Engineer: The target is a Rap1a immunity protein domain-containing protein from Sphingomonadaceae: MKVRYIVTIAVFCSASAASASMNAQLFYAKAVALEKKGMGAMLSKDLKPVMNEMKASGAAVKAENEAAKKLGSPLYCPPAKSGSMNSKQLLALFGAIPESRRKTINVQTAWKEILVKKFPC

The starting nanobody, numbered sequentially like the target, is: EVQLAESGGGLVEPGGSLRLSCAASGRSISGSNLGWGRQAPGKQRELVATINVYGSTAYVDSVKGRFTISRDNAKNTVYLQMNSLKPEDTAVYYCNAIYFDDDYVLRESWGQGTQVTVSS

In silico complex, binder last:
């Protein structure tokens, strides 16, 4: 009679702590200030945090929509190929959210609301 | 994603010139903000020149008037003309592209780098 030790796969106890997304009004104010600096934006300490926030929030919103698509109810339905987007267009989209709303939500929530409104299914 | 490949680096004497090229593939650069960064030994990478989708440029003060960034969207290529080179310009030079992908996610790509050495 062979006795095998069954190695229990260690359950991951680490929940990925969701990185706190930046407040949308703080992000908007920093992004507006960077655009006003023009050539000086390359020297600003805010450039990397603002860029990193937009990258992270964009990825998180994409992941939310992919999960929703698997359940048959996508949150937003963009065209098959994106058009170009520049910093003025990005800021106009954030600026269209009322300031009182931007103060109460993070960038991830703001970006999701923007894409839902821009690309209805 | 966009892939970036730099070329044109080398050894030059102070006061000399080099022209760096960055060939992009996988995606058209016409919708991208482009740039050149550099990393000297023991230092952090720094952006030195940028060019936006409309062709507007920006430079750090240390290279202004000596370096010129340009783009050729038809050839999917970005350039850095470097004149009046100084020993302080010795670094690995990296091409950079910033763009929104088809899922509206902001992406940033860097090339593998090309060495520029300015030495007597």
């Amino acid at each position: 009679m062979k006795v095998r030790y069954i190695v229990t796969i260690a359950v991951f106890c680490s929940a990925s702590a969701a990185s706190a997304s930046m407040n949308a009004q703080l992000f908007y104010a920093k992004a507006v200030a960077l655009e006003k600096k023009g050539m000086g934006a390359m020297l600003s300490k805010d450039l990397k945090p603002v860029m990193n926030e937009m990258k992270a929030s964009g990825a998180a919103v994409k992941a939310e929509n992919e999960a929703a698509k698997k359940l048959g109810s996508p949150l937003y339905c963009p065209p098959a190929k994106s058009g170009s987007m520049n910093s003025k267009q990005l800021l106009a989209l954030f600026g269209a959210i009322p300031e009182s709303r931007r103060k109460t939500i993070n960038v991830q929530t703001a970006w999701k609301e923007i894409l839902v409104k821009k690309f209805p299914c | 994603e966009v892939q970036l490949a730099e070329s044109g680096g080398g050894l030059v004497e102070p006061g000399g010139s080099l022209r760096l090229s960055c060939a992009a593939s996988g995606r058209s650069i016409s919708g991208s903000n482009l740039g050149w960064g550099r990393q000297a030994p023991g230092k952090q990478r720094e952006l030195v020149a940028t060019i936006n989708v409309y062709g507007s440029t920006a430079y750090v003060d240390s290279v202004k008037g000596r370096f010129t960034i340009s783009r050729d969207n038809a050839k999917n290529t970005v350039y850095l003309q470097m004149n009046s080179l100084k020993p302080e310009d010795t670094a690995v030079y990296y091409c950079n592209a910033i763009y929104f992908d088809d899922d509206y996610v902001l992406r940033e790509s860097w090339g593998q780098g090309t060495q520029v050495t300015v030495s007597s």

Analyst: All structures and binding effects here are predicted by computation rather than measured.

Engineer: What does I98Y+D102V+Y104L do to the nanobody?

Analyst: It is predicted to bind much more weakly. In the starting binder's CDR3, Ile98 rests against target Met51, Asp102 hydrogen-bonds to Ser82, and Tyr104 lies among Pro78, Ser82, Met85, Leu115 and Phe119. The candidate has no reliable pose, so no single substitution can be blamed.

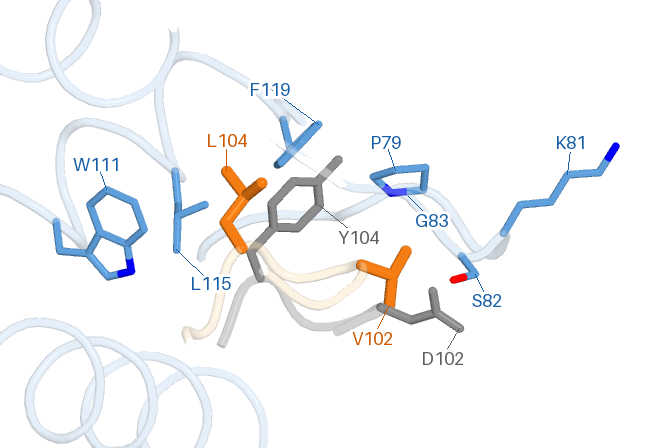
Y104L and D102V near target Ser82, Leu115 and Phe119, with old side chains gray, new ones orange and target residues blue. Only one of the repeated predictions is pictured each time, with dashes for its possible hydrogen bonds; the text follows the consensus of the predictions, so the two can differ.

Engineer: How about Y59F+F100G+V105I?

Analyst: Those are expected to hurt badly. Binder Tyr59 only grazes target Met42, Val105 meets Gly58, Ala59 and Lys62, and Phe100 nestles against Met54, Met85 and Leu90. Glycine may leave that hydrophobic patch uncovered, but no dependable pose emerges to confirm it.

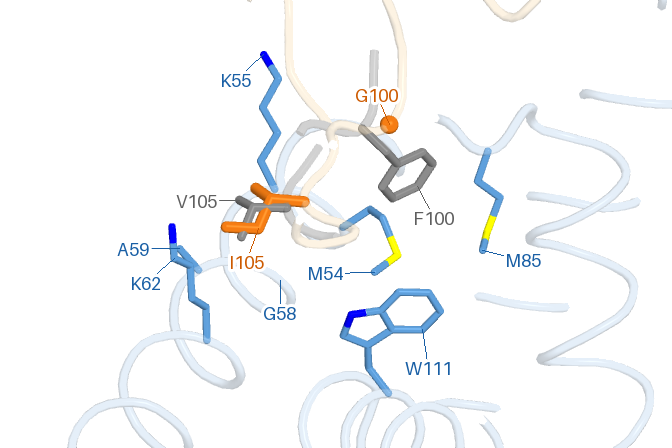
V105I and F100G near target Met54, Gly58 and Met85.

Engineer: And I98V+Y104F+V105G?

Analyst: Predicted binding is far weaker. Each substitution trims a CDR3 side chain that touches the target, and glycine may also loosen the loop. The modelled placement is too uncertain to explain the loss.

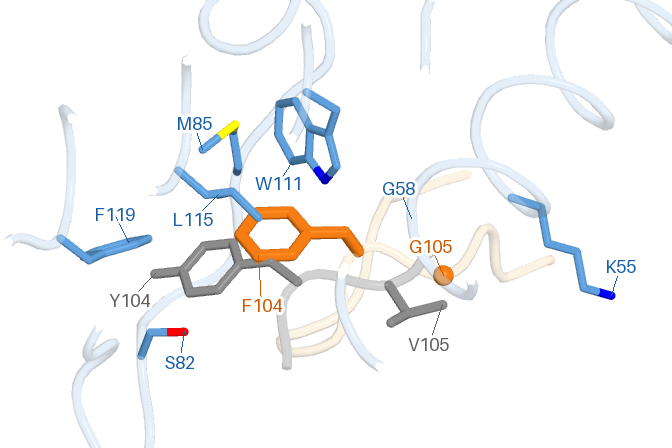
Y104F and V105G near target Gly58, Trp111 and Phe119.

Engineer: What happens with Y54I+A58T+L106Y?

Analyst: That combination is predicted to diminish binding sharply. In CDR2, isoleucine cannot keep Tyr54's hydrogen bond to target Asn86, while Thr58 still meets Met39. In CDR3, Tyr106 retains leucine's contacts with target Met54 and Lys55 but loses Met51. Binder Tyr104's backbone hydrogen bond to Trp111 also goes.

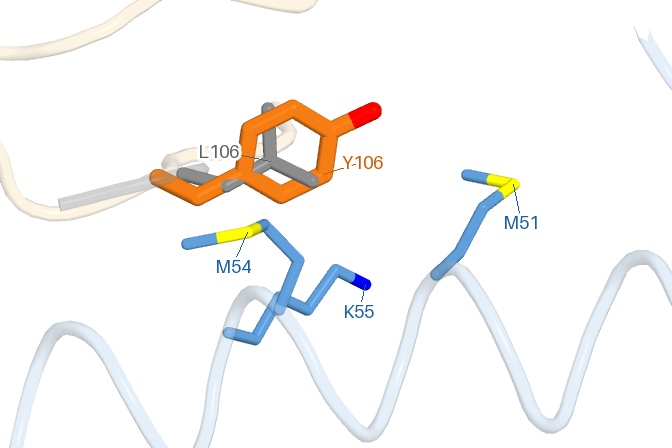
L106Y beside target Met51, Met54 and Lys55.

Engineer: What about Y104L alone?

Analyst: Predicted binding is essentially unchanged. Leucine keeps target Ser82, Leu115 and Phe119 but gives up Pro78, Met85 and the bond to Trp111. Binder Asp101 and Asp102 also lose their hydrogen bonds to Ser82. A sizeable hydrophobic side chain apparently suffices here, so this substitution alone doesn't explain the first candidate. The starting design remains the current lead.

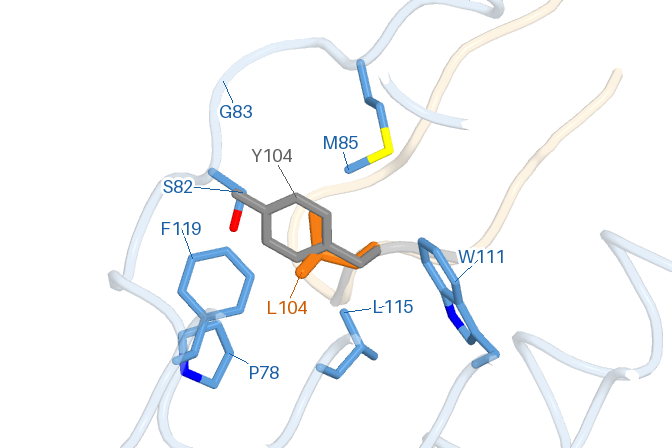
Y104L near target Pro78, Leu115 and Phe119.

Engineer: And F100W?

Analyst: It is predicted to bind more tightly and becomes the current lead. Tryptophan keeps target Met54, Met85 and Leu90, reaches Trp111, and hydrogen-bonds to the Met85 backbone. Its larger ring and NH donor probably suit this hydrophobic patch edged by exposed backbone. Binder Val60 also gains contact with Leu43, although Tyr54, Asp102 and Tyr104 lose hydrogen bonds.

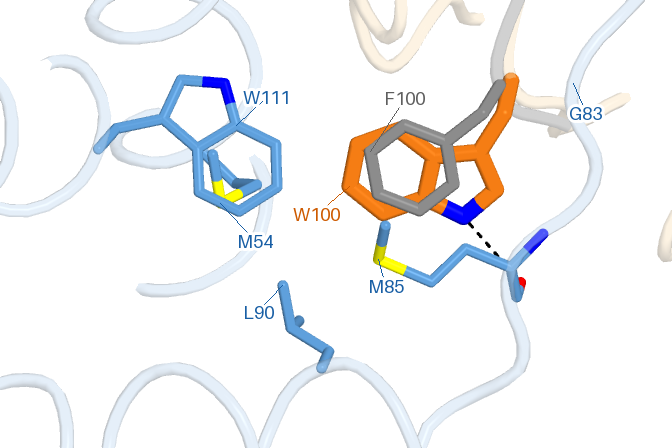
F100W among target Met54, Met85, Leu90 and Trp111.

Engineer: What does T57K+I98V+V105A do on that background?

Analyst: The set is expected to help, and it carries forward into the current lead. Binder Lys57, like threonine, just brushes target Met39, and Val98 keeps Met51. Ala105 loses Ala59 but stays against Gly58 and Lys62. Binder Trp100 gains Ser84, while Asp101 and Asp103 form new salt bridges to Lys62 and Lys69, respectively. Smaller side chains may let CDR3 settle against the helix, though no substitution is isolated.

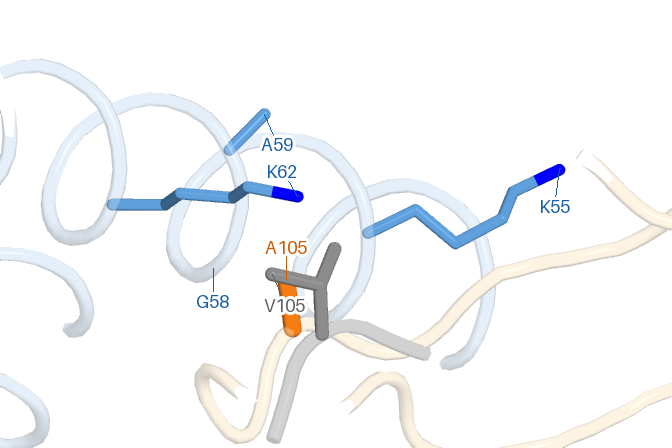
V105A facing target Gly58, Ala59 and Lys62.

Engineer: How does V98Y+D102E+L106A fare?

Analyst: It is predicted to bind more weakly. Binder Tyr98 adds target Lys55 to its Met51 contact, but Ala106 no longer reaches Met51, and Glu102 trades aspartate's contact with Lys81 for glancing ones. Binder Arg27 and Asn33 gain hydrogen bonds, yet Trp100 and Tyr104 lose some hold on the target's Ser82 loop, which may matter more.

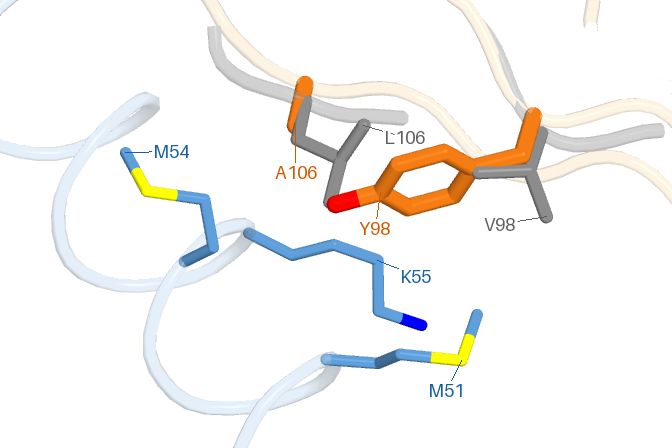
L106A and V98Y near target Met51, Met54 and Lys55.

Engineer: What about R107I by itself?

Analyst: It makes no appreciable difference to predicted binding, so the current lead stays. Binder Arg107 sits near the like-charged target Lys62, whereas isoleucine makes no lasting contact. The repulsion it removes is presumably minor.

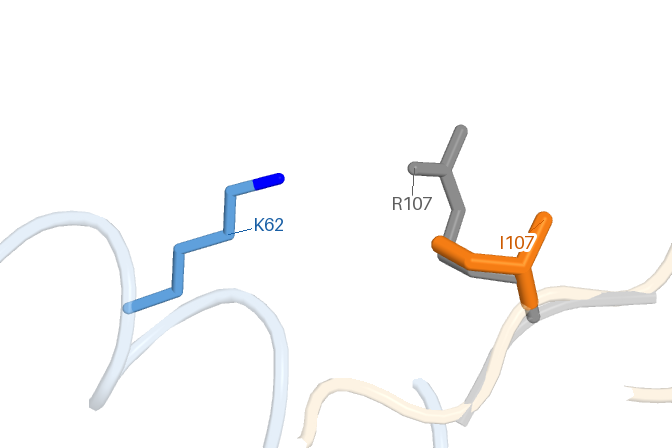
R107I near target Lys62.

Engineer: And N52L+Y59F+Y104S?

Analyst: A large drop in binding is predicted. Binder position 52 stays clear of the target, and position 59 still skims Met42. Ser104 keeps only Leu115 and the backbone bond to Trp111, which this lead has regained. The pose moves, and despite new polar contacts from binder Asp102 and Asp103, Trp100 loses its bond to Met85. Serine is plausibly too small and polar where leucine earlier sufficed.

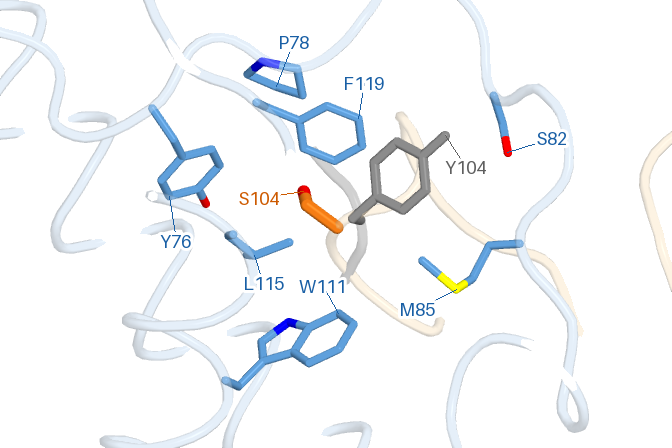
Y104S near target Pro78, Trp111, Leu115 and Phe119.

Engineer: What comes of A58I+Y104S+L106Y?

Analyst: They are expected to hurt severely, leaving no trustworthy pose. Binder Ala58 and Leu106 originally touch target Met39 and Met51, respectively, and bulkier replacements may fit poorly. Y104S and L106Y each appear in earlier weakened candidates, but never alone.

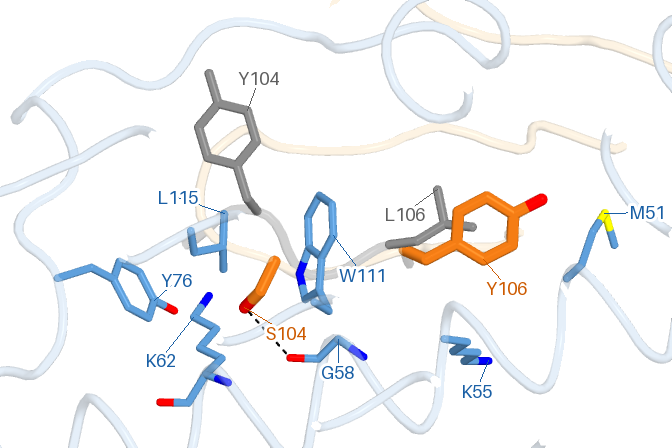
Y104S and L106Y near target Met51, Lys55 and Leu115.

Engineer: How about R27D+D101T+D102Q?

Analyst: This candidate is predicted to bind far more weakly. In CDR1, Asp27 loses arginine's faint contact with target Gly83. Gln102 swaps Lys81 for hydrogen bonds to Ala80 and Ser82, but neutral Thr101 cannot form the salt bridge to Lys62. Binder Asp103 also loses Lys69 and Tyr76, and Tyr104 loses Pro78. Acidic residues seem valuable opposite these lysines.

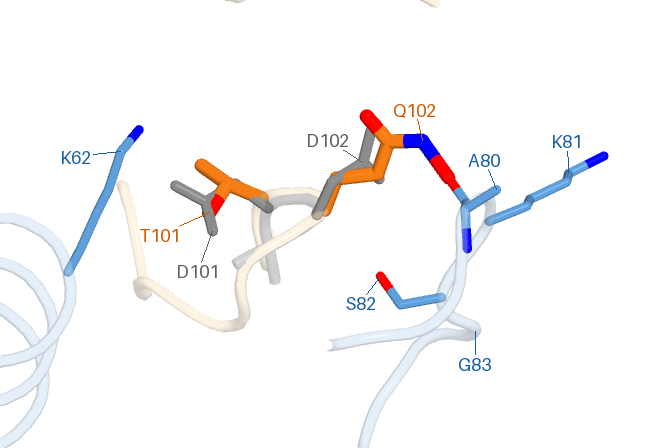
D102Q and D101T near target Lys62, Ala80 and Ser82.

Engineer: And W100F+Y104F+A105G?

Analyst: Together they are predicted to diminish binding greatly. The phenylalanines lack the side-chain donors that binder Trp100 and Tyr104 can offer the target's Met85 and Ser82 backbone, and glycine removes the methyl facing Gly58. This reverses a favorable substitution, but without a credible pose the causes remain uncertain.

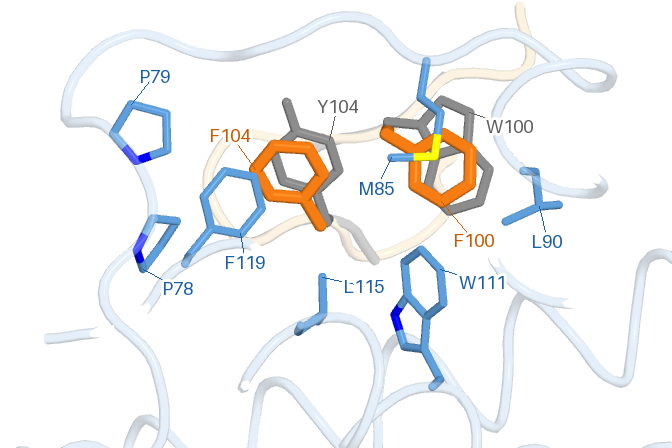
Y104F and W100F near target Met85, Trp111 and Phe119.

Engineer: What does Y54R+D103P+A105F do?

Analyst: Modelled binding is much weaker. Binder Arg54 loses tyrosine's light touch on target Asn86. Pro103 contacts Lys62 and Pro78 but forfeits the salt bridges and the backbone bond to Tyr76, having neither charge nor an amide NH. Phe105 reaches only alanine's partners, Gly58 and Lys62, and its bulk may displace the loop. Binder Asp101 also loses its salt bridge.

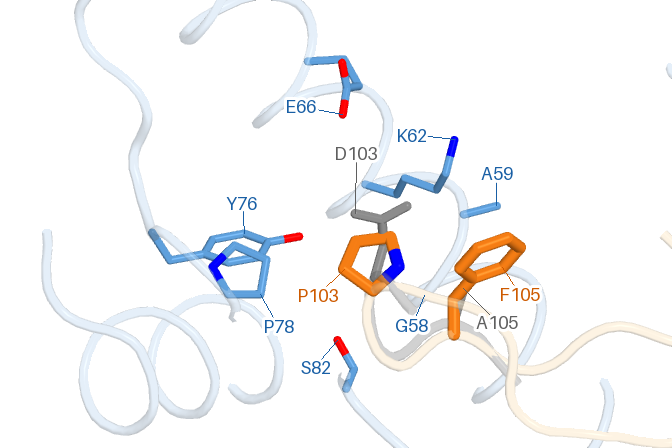
D103P and A105F near target Gly58, Lys62 and Tyr76.

Engineer: What about T50I+S56D+R107I?

Analyst: That set is predicted to boost binding and becomes the current lead. Binder Ile50 keeps threonine's contact with target Met42 and adds Met39, suiting these hydrophobic side chains. Asp56, unlike serine, rests against Met39, and binder Asn52 joins it. Ile107 again makes no lasting contact. Since R107I alone is neutral, the CDR2 pair probably supplies the gain, though their shares are unknown.

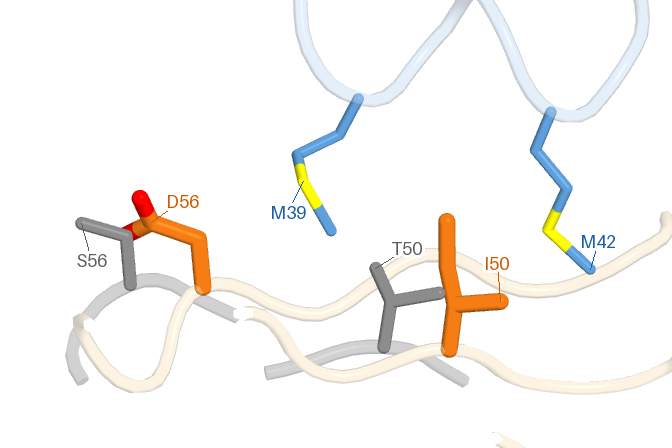
T50I and S56D beside target Met39 and Met42.

Engineer: Which design is best overall?

Analyst: This last one, carrying T50I+S56D+T57K+I98V+F100W+V105A+R107I. It is predicted to bind much more tightly than the start, with a confidently modelled interface. Its sequence is: EVQLAESGGGLVEPGGSLRLSCAASGRSISGSNLGWGRQAPGKQRELVAIINVYGDKAYVDSVKGRFTISRDNAKNTVYLQMNSLKPEDTAVYYCNAVYWDDDYALIESWGQGTQVTVSS

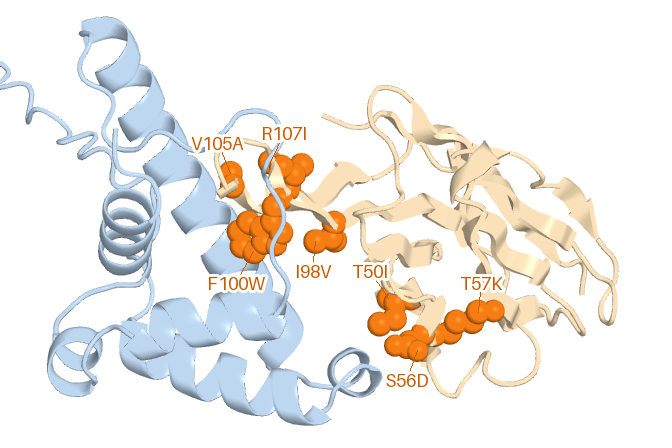
The final complex, with the target pale blue, the binder pale orange and side chains differing from the start as orange spheres.

Engineer: What does this target want from a binder?

Analyst: The predictions favor a CDR3 that covers hydrophobic patches and pairs with nearby lysines. The clearest preference is tryptophan at binder position 100, against target Met54, Met85, Leu90 and Trp111. Position 104 appears to need tyrosine or another substantial hydrophobic residue against Leu115 and Phe119.

The remaining preferences come from combined substitutions and are less certain. They favor binder Val98 and Leu106 over target Met51, a small Ala105 facing Gly58, and Asp101 and Asp103 opposite Lys62 and Lys69. Binder Glu108 pairs with Lys55, though it is never varied. In CDR2, Ile50 and its neighbors cover Met39 and Met42.

The predictions argue against glycine at binder positions 100 and 105, serine at 104, bulky rings at 98, 105 and 106, and removing the negative charges at 101 and 103.